Design review of a minibinder against an MqsR family toxin

The target was a type II toxin-antitoxin system MqsR family toxin from Xanthomonadales.

Target sequence: MVTQPPERKADADYSLTRVHELANRESVHYAGTRVQVDVANLGYGLEEICACLSSLRPTDFSHAERYTPRGPWHDVYKLAWGLPGRAPDDLYVKFRMDDDVLVIELCSFHQHR

Starting binder sequence: DEVELDEEEEEIFDAVDEFYDMGEIPYVEEIFANLPEEQARRIMTKLIQVREELLAREAARAA

Here is the predicted structure of the unmutated complex.
């Protein structure tokens, strides 16, 4: 295999203030098929997704990555999160925002490892 | 019957799944241009399986 791993950087590409604003308005779309299956397998819906995204902190940030040189950056967060009264899930959360910053495009939302 | 991807393949799968769903086909083509054909085939087979799973879930919810 001659391909390189995705390009990574240590700084988030998207403002958490904007992430929280969009999540609070439920301006979240699924970008991909597997993310929808994974969310359903966790027993989550849009409300849970938005609550999780609203809770992201800078200390949860892992890295940003992009898959092609001209493609969009994606921010990756890793955190323990769950509904009250249940054990938290150990989540891998990845998203991007397009140029107009009107919606969070959720790309990954699953237990990591 | 079910395809299992290794860790590197899972990252590639996620990118392809996203870009395909978003209609960003040139990015998909760029990724596949840098993969062995066998690996690209495994990823596409997994995409079909995941899409079938989503459709089955939607059908069950509507019933």
């Amino acid at each position: 295999m001659v391909t390189q791993p995705p390009e990574r950087k240590a700084d988030a590409d998207y403002s958490l203030t904007r992430v929280h604003e969009l999540a609070n308005r439920e301006s979240v779309h699924y970008a991909g098929t597997r993310v929808q299956v994974d969310v359903a397998n966790l027993g989550y819906g849009l409300e849970e997704i938005c609550a999780c995204l609203s809770s992201l902190r800078p200390t949860d940030f892992s890295h940003a990555e992009r898959y092609t040189p001209r493609g969009p950056w994606h921010d990756v967060y890793k955190l323990a999160w769950g509904l009250p009264g249940r054990a938290p899930d150990d989540l891998y959360v990845k998203f991007r925002m397009d140029d107009d910053v009107l919606v969070i495009e959720l790309c990954s939302f699953h237990q990591h490892r | 019957d079910e395809v299992e991807l290794d860790e590197e393949e899972e990252e590639i799968f996620d990118a392809v799944d996203e870009f395909y769903d978003m209609g960003e086909i040139p990015y998909v083509e760029e990724i596949f241009a840098n993969l062995p054909e066998e690996q690209a085939r495994r990823i596409m087979t997994k995409l079909i399986q995941v899409r079938e799973e989503l459709l089955a879930r939607e059908a069950a919810r509507a019933a």

All structures and effects on binding were computed from models of the complex, and none was measured.

1. Per the model, mutating binder Asp14 to Phe probably lowered affinity sharply. On helix 1, Asp14 had formed a salt bridge with target Arg34. Phe lay against target Arg34 and His110 but offered no charge, and binder Glu10 lost its own bridge to Arg34, while Asp17 lost a hydrogen bond to target Thr33. Disruption of this polar cluster likely caused the loss. The starting design remained the template.

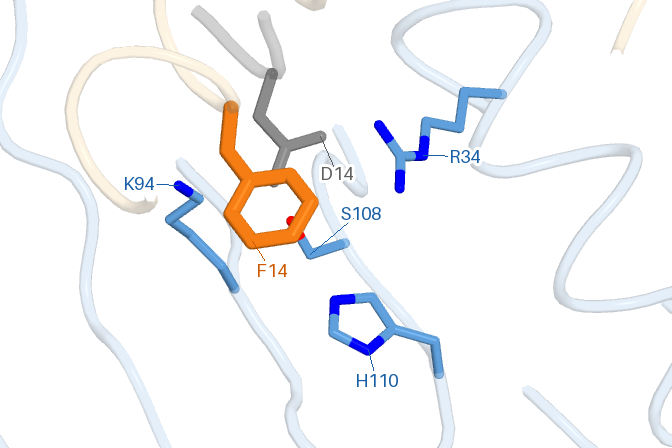
Asp14 to Phe, with the old side chain gray, the new one orange, and target Arg34, Lys94, Ser108 and His110 blue. Each close-up shows one of several predicted models, with close polar atoms joined by dashes; the text follows the consensus of the predictions, so the two can differ.

2. Phe13 to Arg, Asp17 to Phe, Glu30 to Ile and Leu35 to Arg were scored together, and the verdict was a large predicted loss. The variant could not be placed reliably. Phe could not reproduce the hydrogen bonds from Asp17 to target Thr33 and Arg34, and Arg13 put a positive charge where Phe had touched that arginine. Either may have mattered, but neither was isolated.

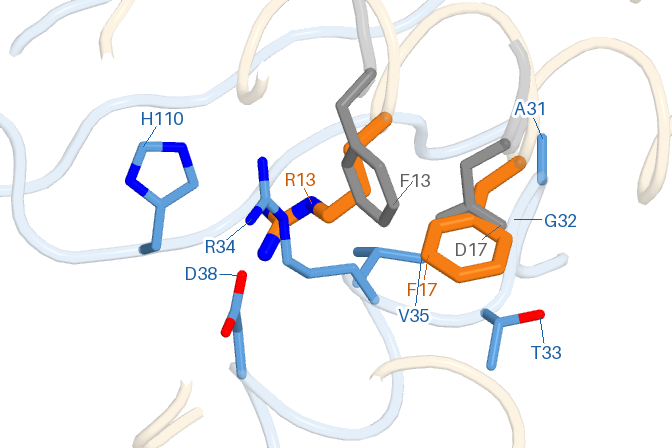
Asp17 to Phe and Phe13 to Arg, overlaid on the template's pose near target Gly32, Thr33, Arg34 and Asp38.

3. With Met22 to Glu in place, predicted binding fell. At the end of helix 1, Met22 had rested against target Ala31, Arg96 and Glu105. Glu kept the Ala31 contact and bridged to Arg96, but binder Glu24 lost its bridge there. The mutation apparently traded one ion pair for another while bringing a negative charge close to target Glu105.

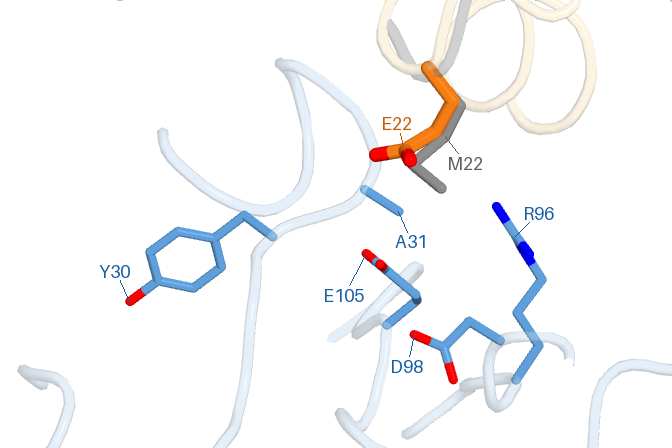
Met22 to Glu beside target Ala31, Arg96 and Glu105.

4. As a result of Val50 to Tyr, modelled affinity decreased. On helix 3, Val50 had fitted against target Thr33 and Arg34. Tyr met Arg34 and Val37 instead, and binder Leu54 lost its contact with that valine, suggesting that the large ring disturbed the neighboring packing.

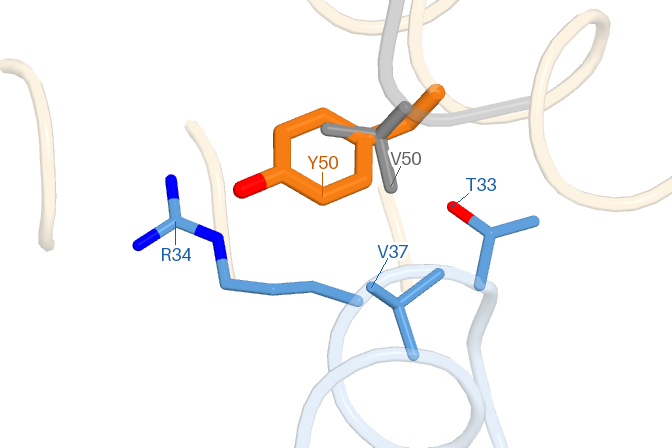
Val50 to Tyr beside target Thr33, Arg34 and Val37.

5. The variant carrying Glu10 to Leu, Ala15 to Phe, Ile31 to Leu and Glu58 to Leu made a weaker predicted interaction than the template. Leu10 gave up the salt bridge to target Arg34, and Leu58 made no consistent contact. Phe15 reached beyond target Tyr67 to Pro6, Glu65 and His74, while Leu31 exchanged target Thr68 for Tyr67. Binder Phe19 lost contact with target Tyr67 and Pro72, so crowding and the missing charge were both plausible causes.

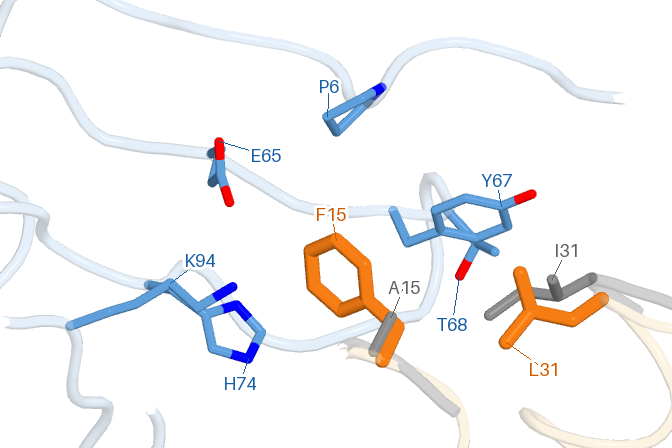
Ala15 to Phe and Ile31 to Leu near target Pro6, Glu65, Tyr67, Thr68 and His74.

6. Once Met22 to Ile was in the sequence, expected affinity was lower. Ile touched target Ala31 but no longer Arg96 or Glu105, and binder Glu24 again lost its salt bridge. A new bridge from binder Asp14 to target Lys94 did not compensate. Together with step 3, this suggested that the site suited a long, flexible, uncharged side chain.

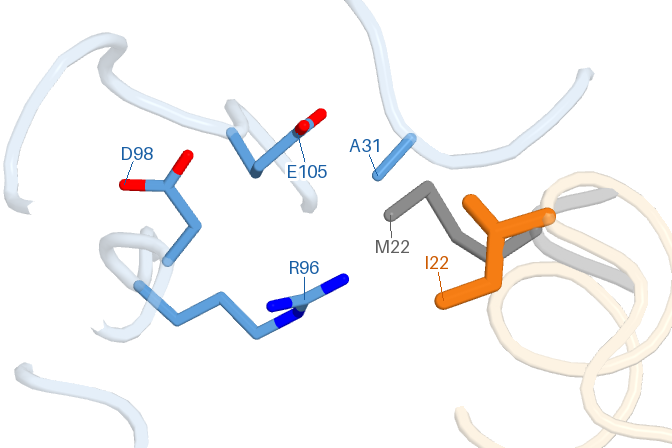
Met22 to Ile beside target Ala31, Arg96 and Glu105.

7. Per the model, combining Glu11 to Phe, Asp14 to Trp, Asn34 to Ser and Glu53 to Leu probably lowered affinity greatly. No dependable binding geometry emerged, so the new contacts were unknown. As in step 1, an aromatic ring replaced an acidic partner of target Arg34, although the other mutations could also have contributed.

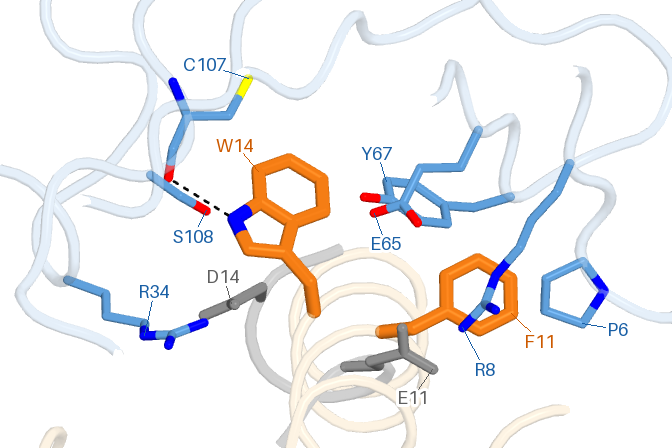
Glu11 to Phe and Asp14 to Trp near target Pro6, Arg34, Glu65 and Tyr67.

8. Glu30 to Tyr was scored alone, and the verdict was a large predicted loss. Glu30, on helix 2, had leaned against target Thr68, whereas the variant's position on the target was uncertain. That modest original contact did not explain so large an effect.

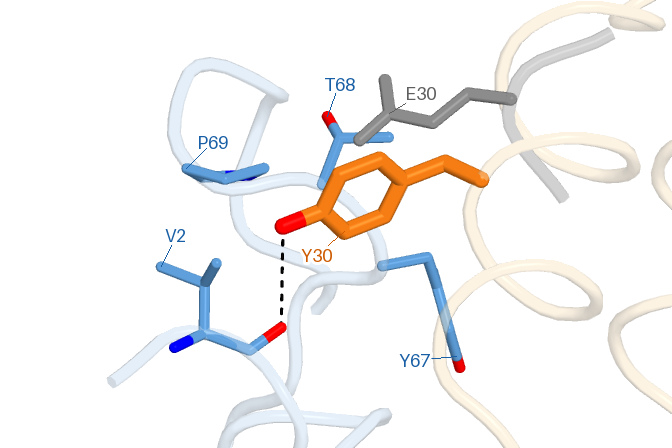
Glu30 to Tyr near target Val2, Tyr67, Thr68 and Pro69.

9. With Tyr27 to Leu in place, predicted binding rose. On helix 2, Tyr27 had lain along the target loop at Arg70, Gly71 and Pro72, hydrogen bonding to the Arg70 backbone. Leu retained only the packing against Arg70 and Gly71, so the contacts did not account for the gain. This variant became the template.

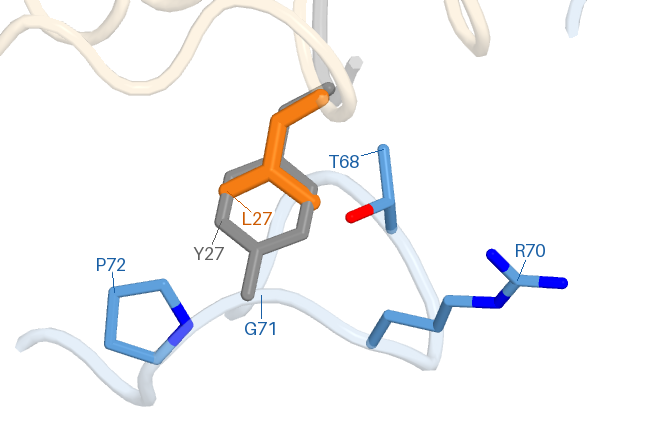
Tyr27 to Leu beside target Arg70, Gly71 and Pro72.

10. As a result of Asp17 to Glu, computed affinity decreased steeply. From helix 1, Asp17 had hydrogen bonded to the target backbone at Thr33 and Arg34, and to the Thr33 side chain. Glu replaced these bonds with a salt bridge to Arg34, and binder Asp21 lost its hydrogen bond to target Gly32. Exposed backbone amides at the start of a helix suit a carboxylate, and the extra methylene probably spoiled that fit.

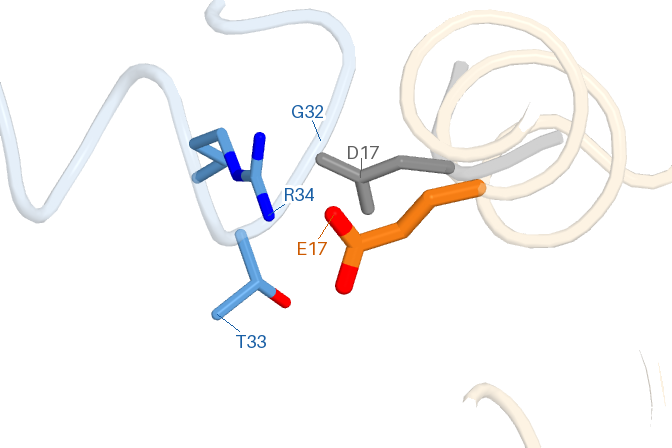
Asp17 to Glu beside target Gly32, Thr33 and Arg34.

11. The interaction made by the Arg51 to Lys variant kept roughly the template's predicted strength. Arg51, on helix 3, had rested against target Thr33, which Lys only grazed. That contact seemed to contribute little, and the mutation was not retained.

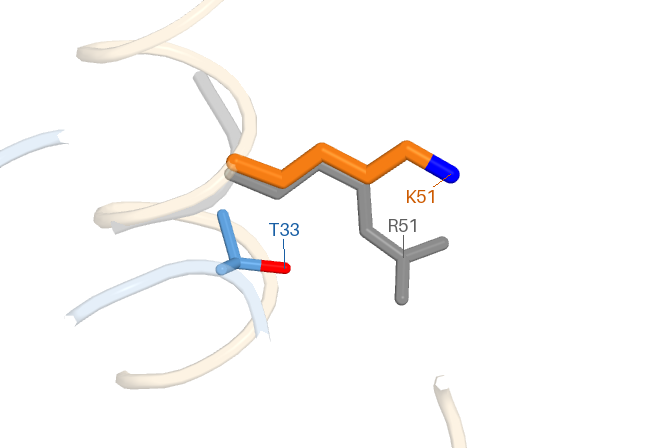
Arg51 to Lys near target Thr33.

12. Once Arg57 to Ile was in the sequence, expected affinity was higher. Arg57, on helix 3, had hydrogen bonded to target Asn41, whereas Ile settled against Val37 and Ala40 on the same target helix. A branched hydrocarbon likely matched this small nonpolar patch better than a long, charged side chain. Ile57 joined Leu27 in the template.

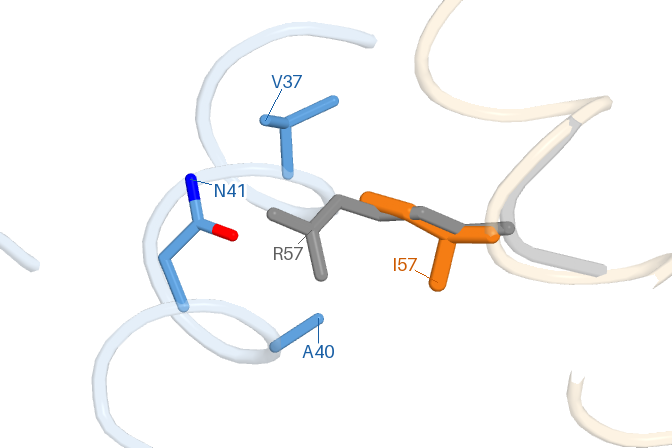
Arg57 to Ile beside target Val37, Ala40 and Asn41.

13. Per the model, Phe13 to Trp probably lowered affinity by a wide margin. Both rings, projecting from helix 1, lay against target Arg34, and binder Glu8 and Leu35 even gained contacts with target Thr3. The contacts left the loss unexplained, though the larger indole may have fitted less well.

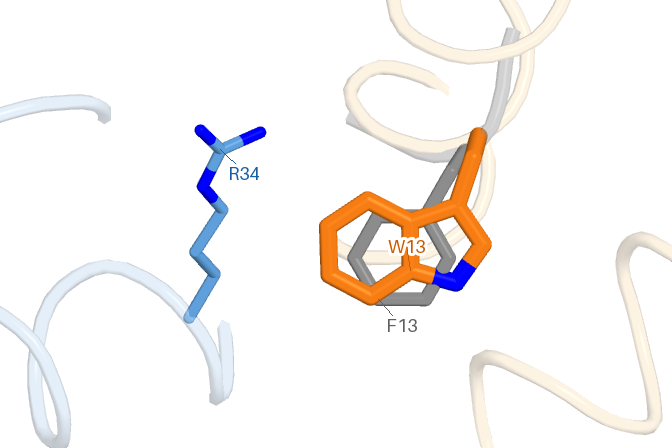
Phe13 to Trp beside target Arg34.

14. Asp17 to Gln, Asp21 to Tyr, Glu24 to Asn and Asn34 to Ser were scored together, and the verdict was a large predicted loss. Gln17 kept the backbone hydrogen bonds to target Thr33 and Arg34 but lacked the charge and the bond to the Thr33 side chain. Tyr21 lost the hydrogen bond to target Gly32, Asn24 lost the bridge to target Arg96, and Ser34 only brushed target Val2. The polar losses may have added up, but their shares could not be separated.

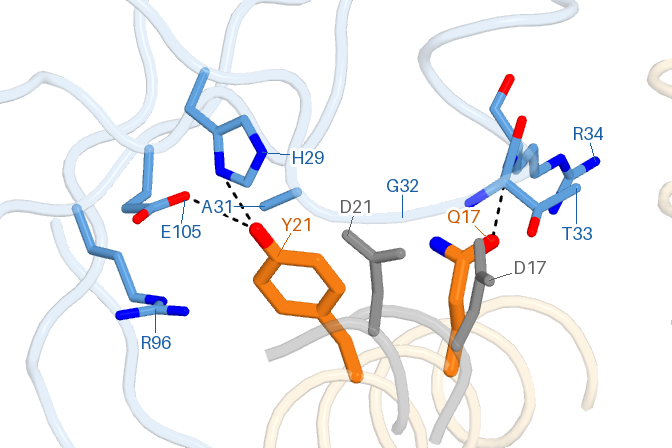
Asp17 to Gln and Asp21 to Tyr near target Ala31, Gly32, Thr33 and Arg34.

15. With Glu10 to Pro, Glu24 to Met, Glu30 to Asp and Ile31 to Tyr in place, predicted binding fell sharply. The modelled complex was too uncertain to assign contacts. The mutations removed acidic partners of target Arg34 and Arg96 and altered the residues facing target Thr68. Proline could also have distorted helix 1, so no single cause stood out.

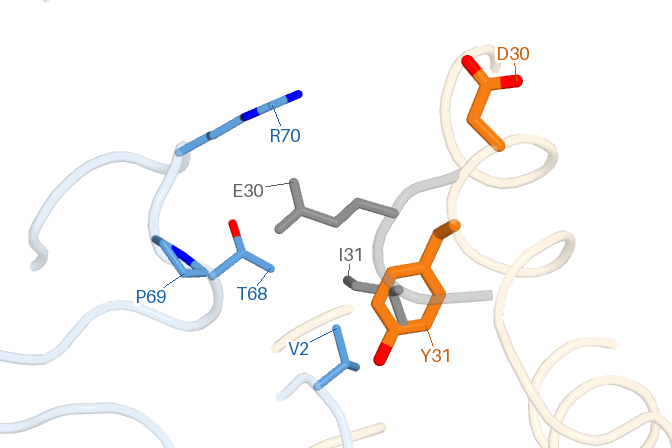
Ile31 to Tyr and Glu30 to Asp, overlaid on the template's pose near target Val2, Thr68, Pro69 and Arg70.

16. As a result of Glu11 to His, Asp21 to Ser, Leu27 to Tyr and Glu53 to Lys, modelled affinity increased. His11 removed a negative charge near target Glu65, hydrogen bonded to target Gln4 and lay against the adjacent Pro5 and Pro6. Binder Glu8 and Ile12 also gained contacts with this N-terminal segment. Ser21 kept the backbone hydrogen bond to target Gly32, the restored Tyr27 regained its bond to target Arg70, and Lys53 still touched target Val37. Reduced repulsion and better N-terminal contact were plausible reasons, although no mutation could be credited alone. All four entered the template.

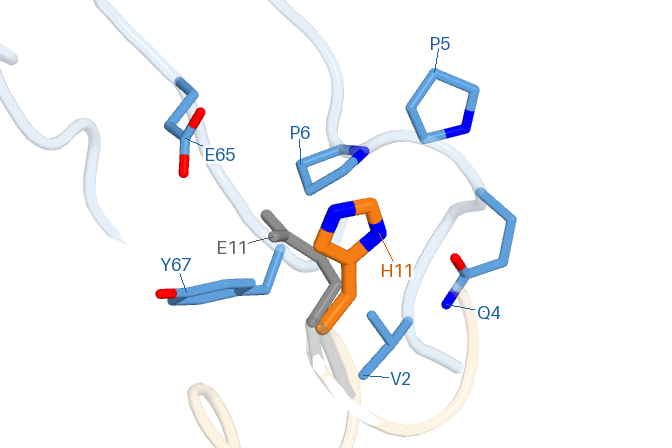
Glu11 to His near target Gln4, Pro5, Pro6 and Glu65.

17. The interaction made by the Arg51 to Met variant was predicted to be about as strong as the template's. Met sat against target Thr33, which Arg only skimmed in this template. As in step 11, changing that contact made little difference, and Arg51 stayed.

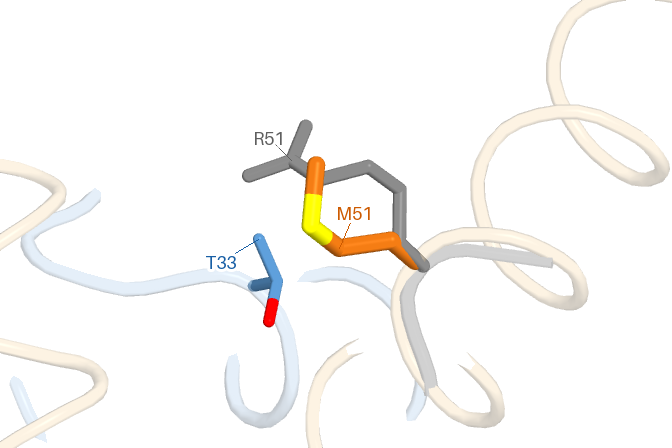
Arg51 to Met near target Thr33.

The best design overall came from step 16: DEVELDEEEEHIFDAVDEFYSMGEIPYVEEIFANLPEEQARRIMTKLIQVREKLLAIEAARAA

It differed from the start by Glu11 to His, Asp21 to Ser, Glu53 to Lys and Arg57 to Ile, position 27 having returned to Tyr. Its predicted binding was far better than the starting design's, and its interface was modelled with confidence.

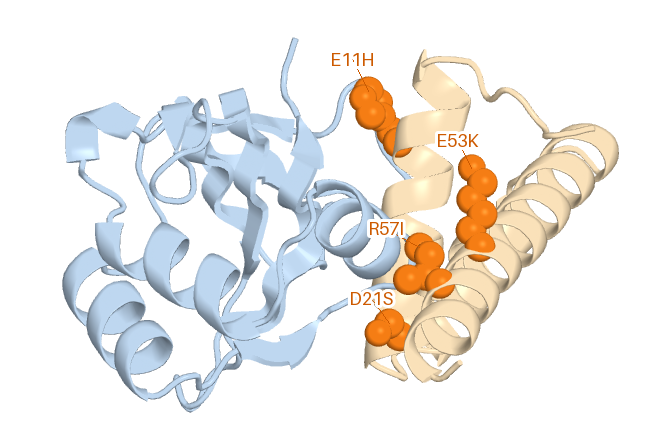
The final complex, with the target pale blue, the binder pale orange and side chains that differ from the start as orange spheres.

The predictions favored a precise polar fit between binder helix 1 and target Gly32 to Arg34. This meant Asp at 17 for the target backbone, acids at 10 and 14 and Phe at 13 around the arginine, and a small hydrogen-bonding residue at 21. Around target Arg96, they favored Met22 with the Glu24 salt bridge intact. Binder Glu18 also bridged there but was never varied. On helix 3, compact nonpolar residues suited the target helix, with Val preferred at 50 and Ile at 57, flanking the unvaried Leu54. Position 51 tolerated Arg, Lys or Met.

His11, Ser21 and Lys53 were supported only as a group with Tyr27, and Leu had been better at 27 when compared alone. The predictions argued against aromatics at 14, a longer side chain at 17, Trp at 13, Glu or Ile at 22, and Tyr at 30 or 50.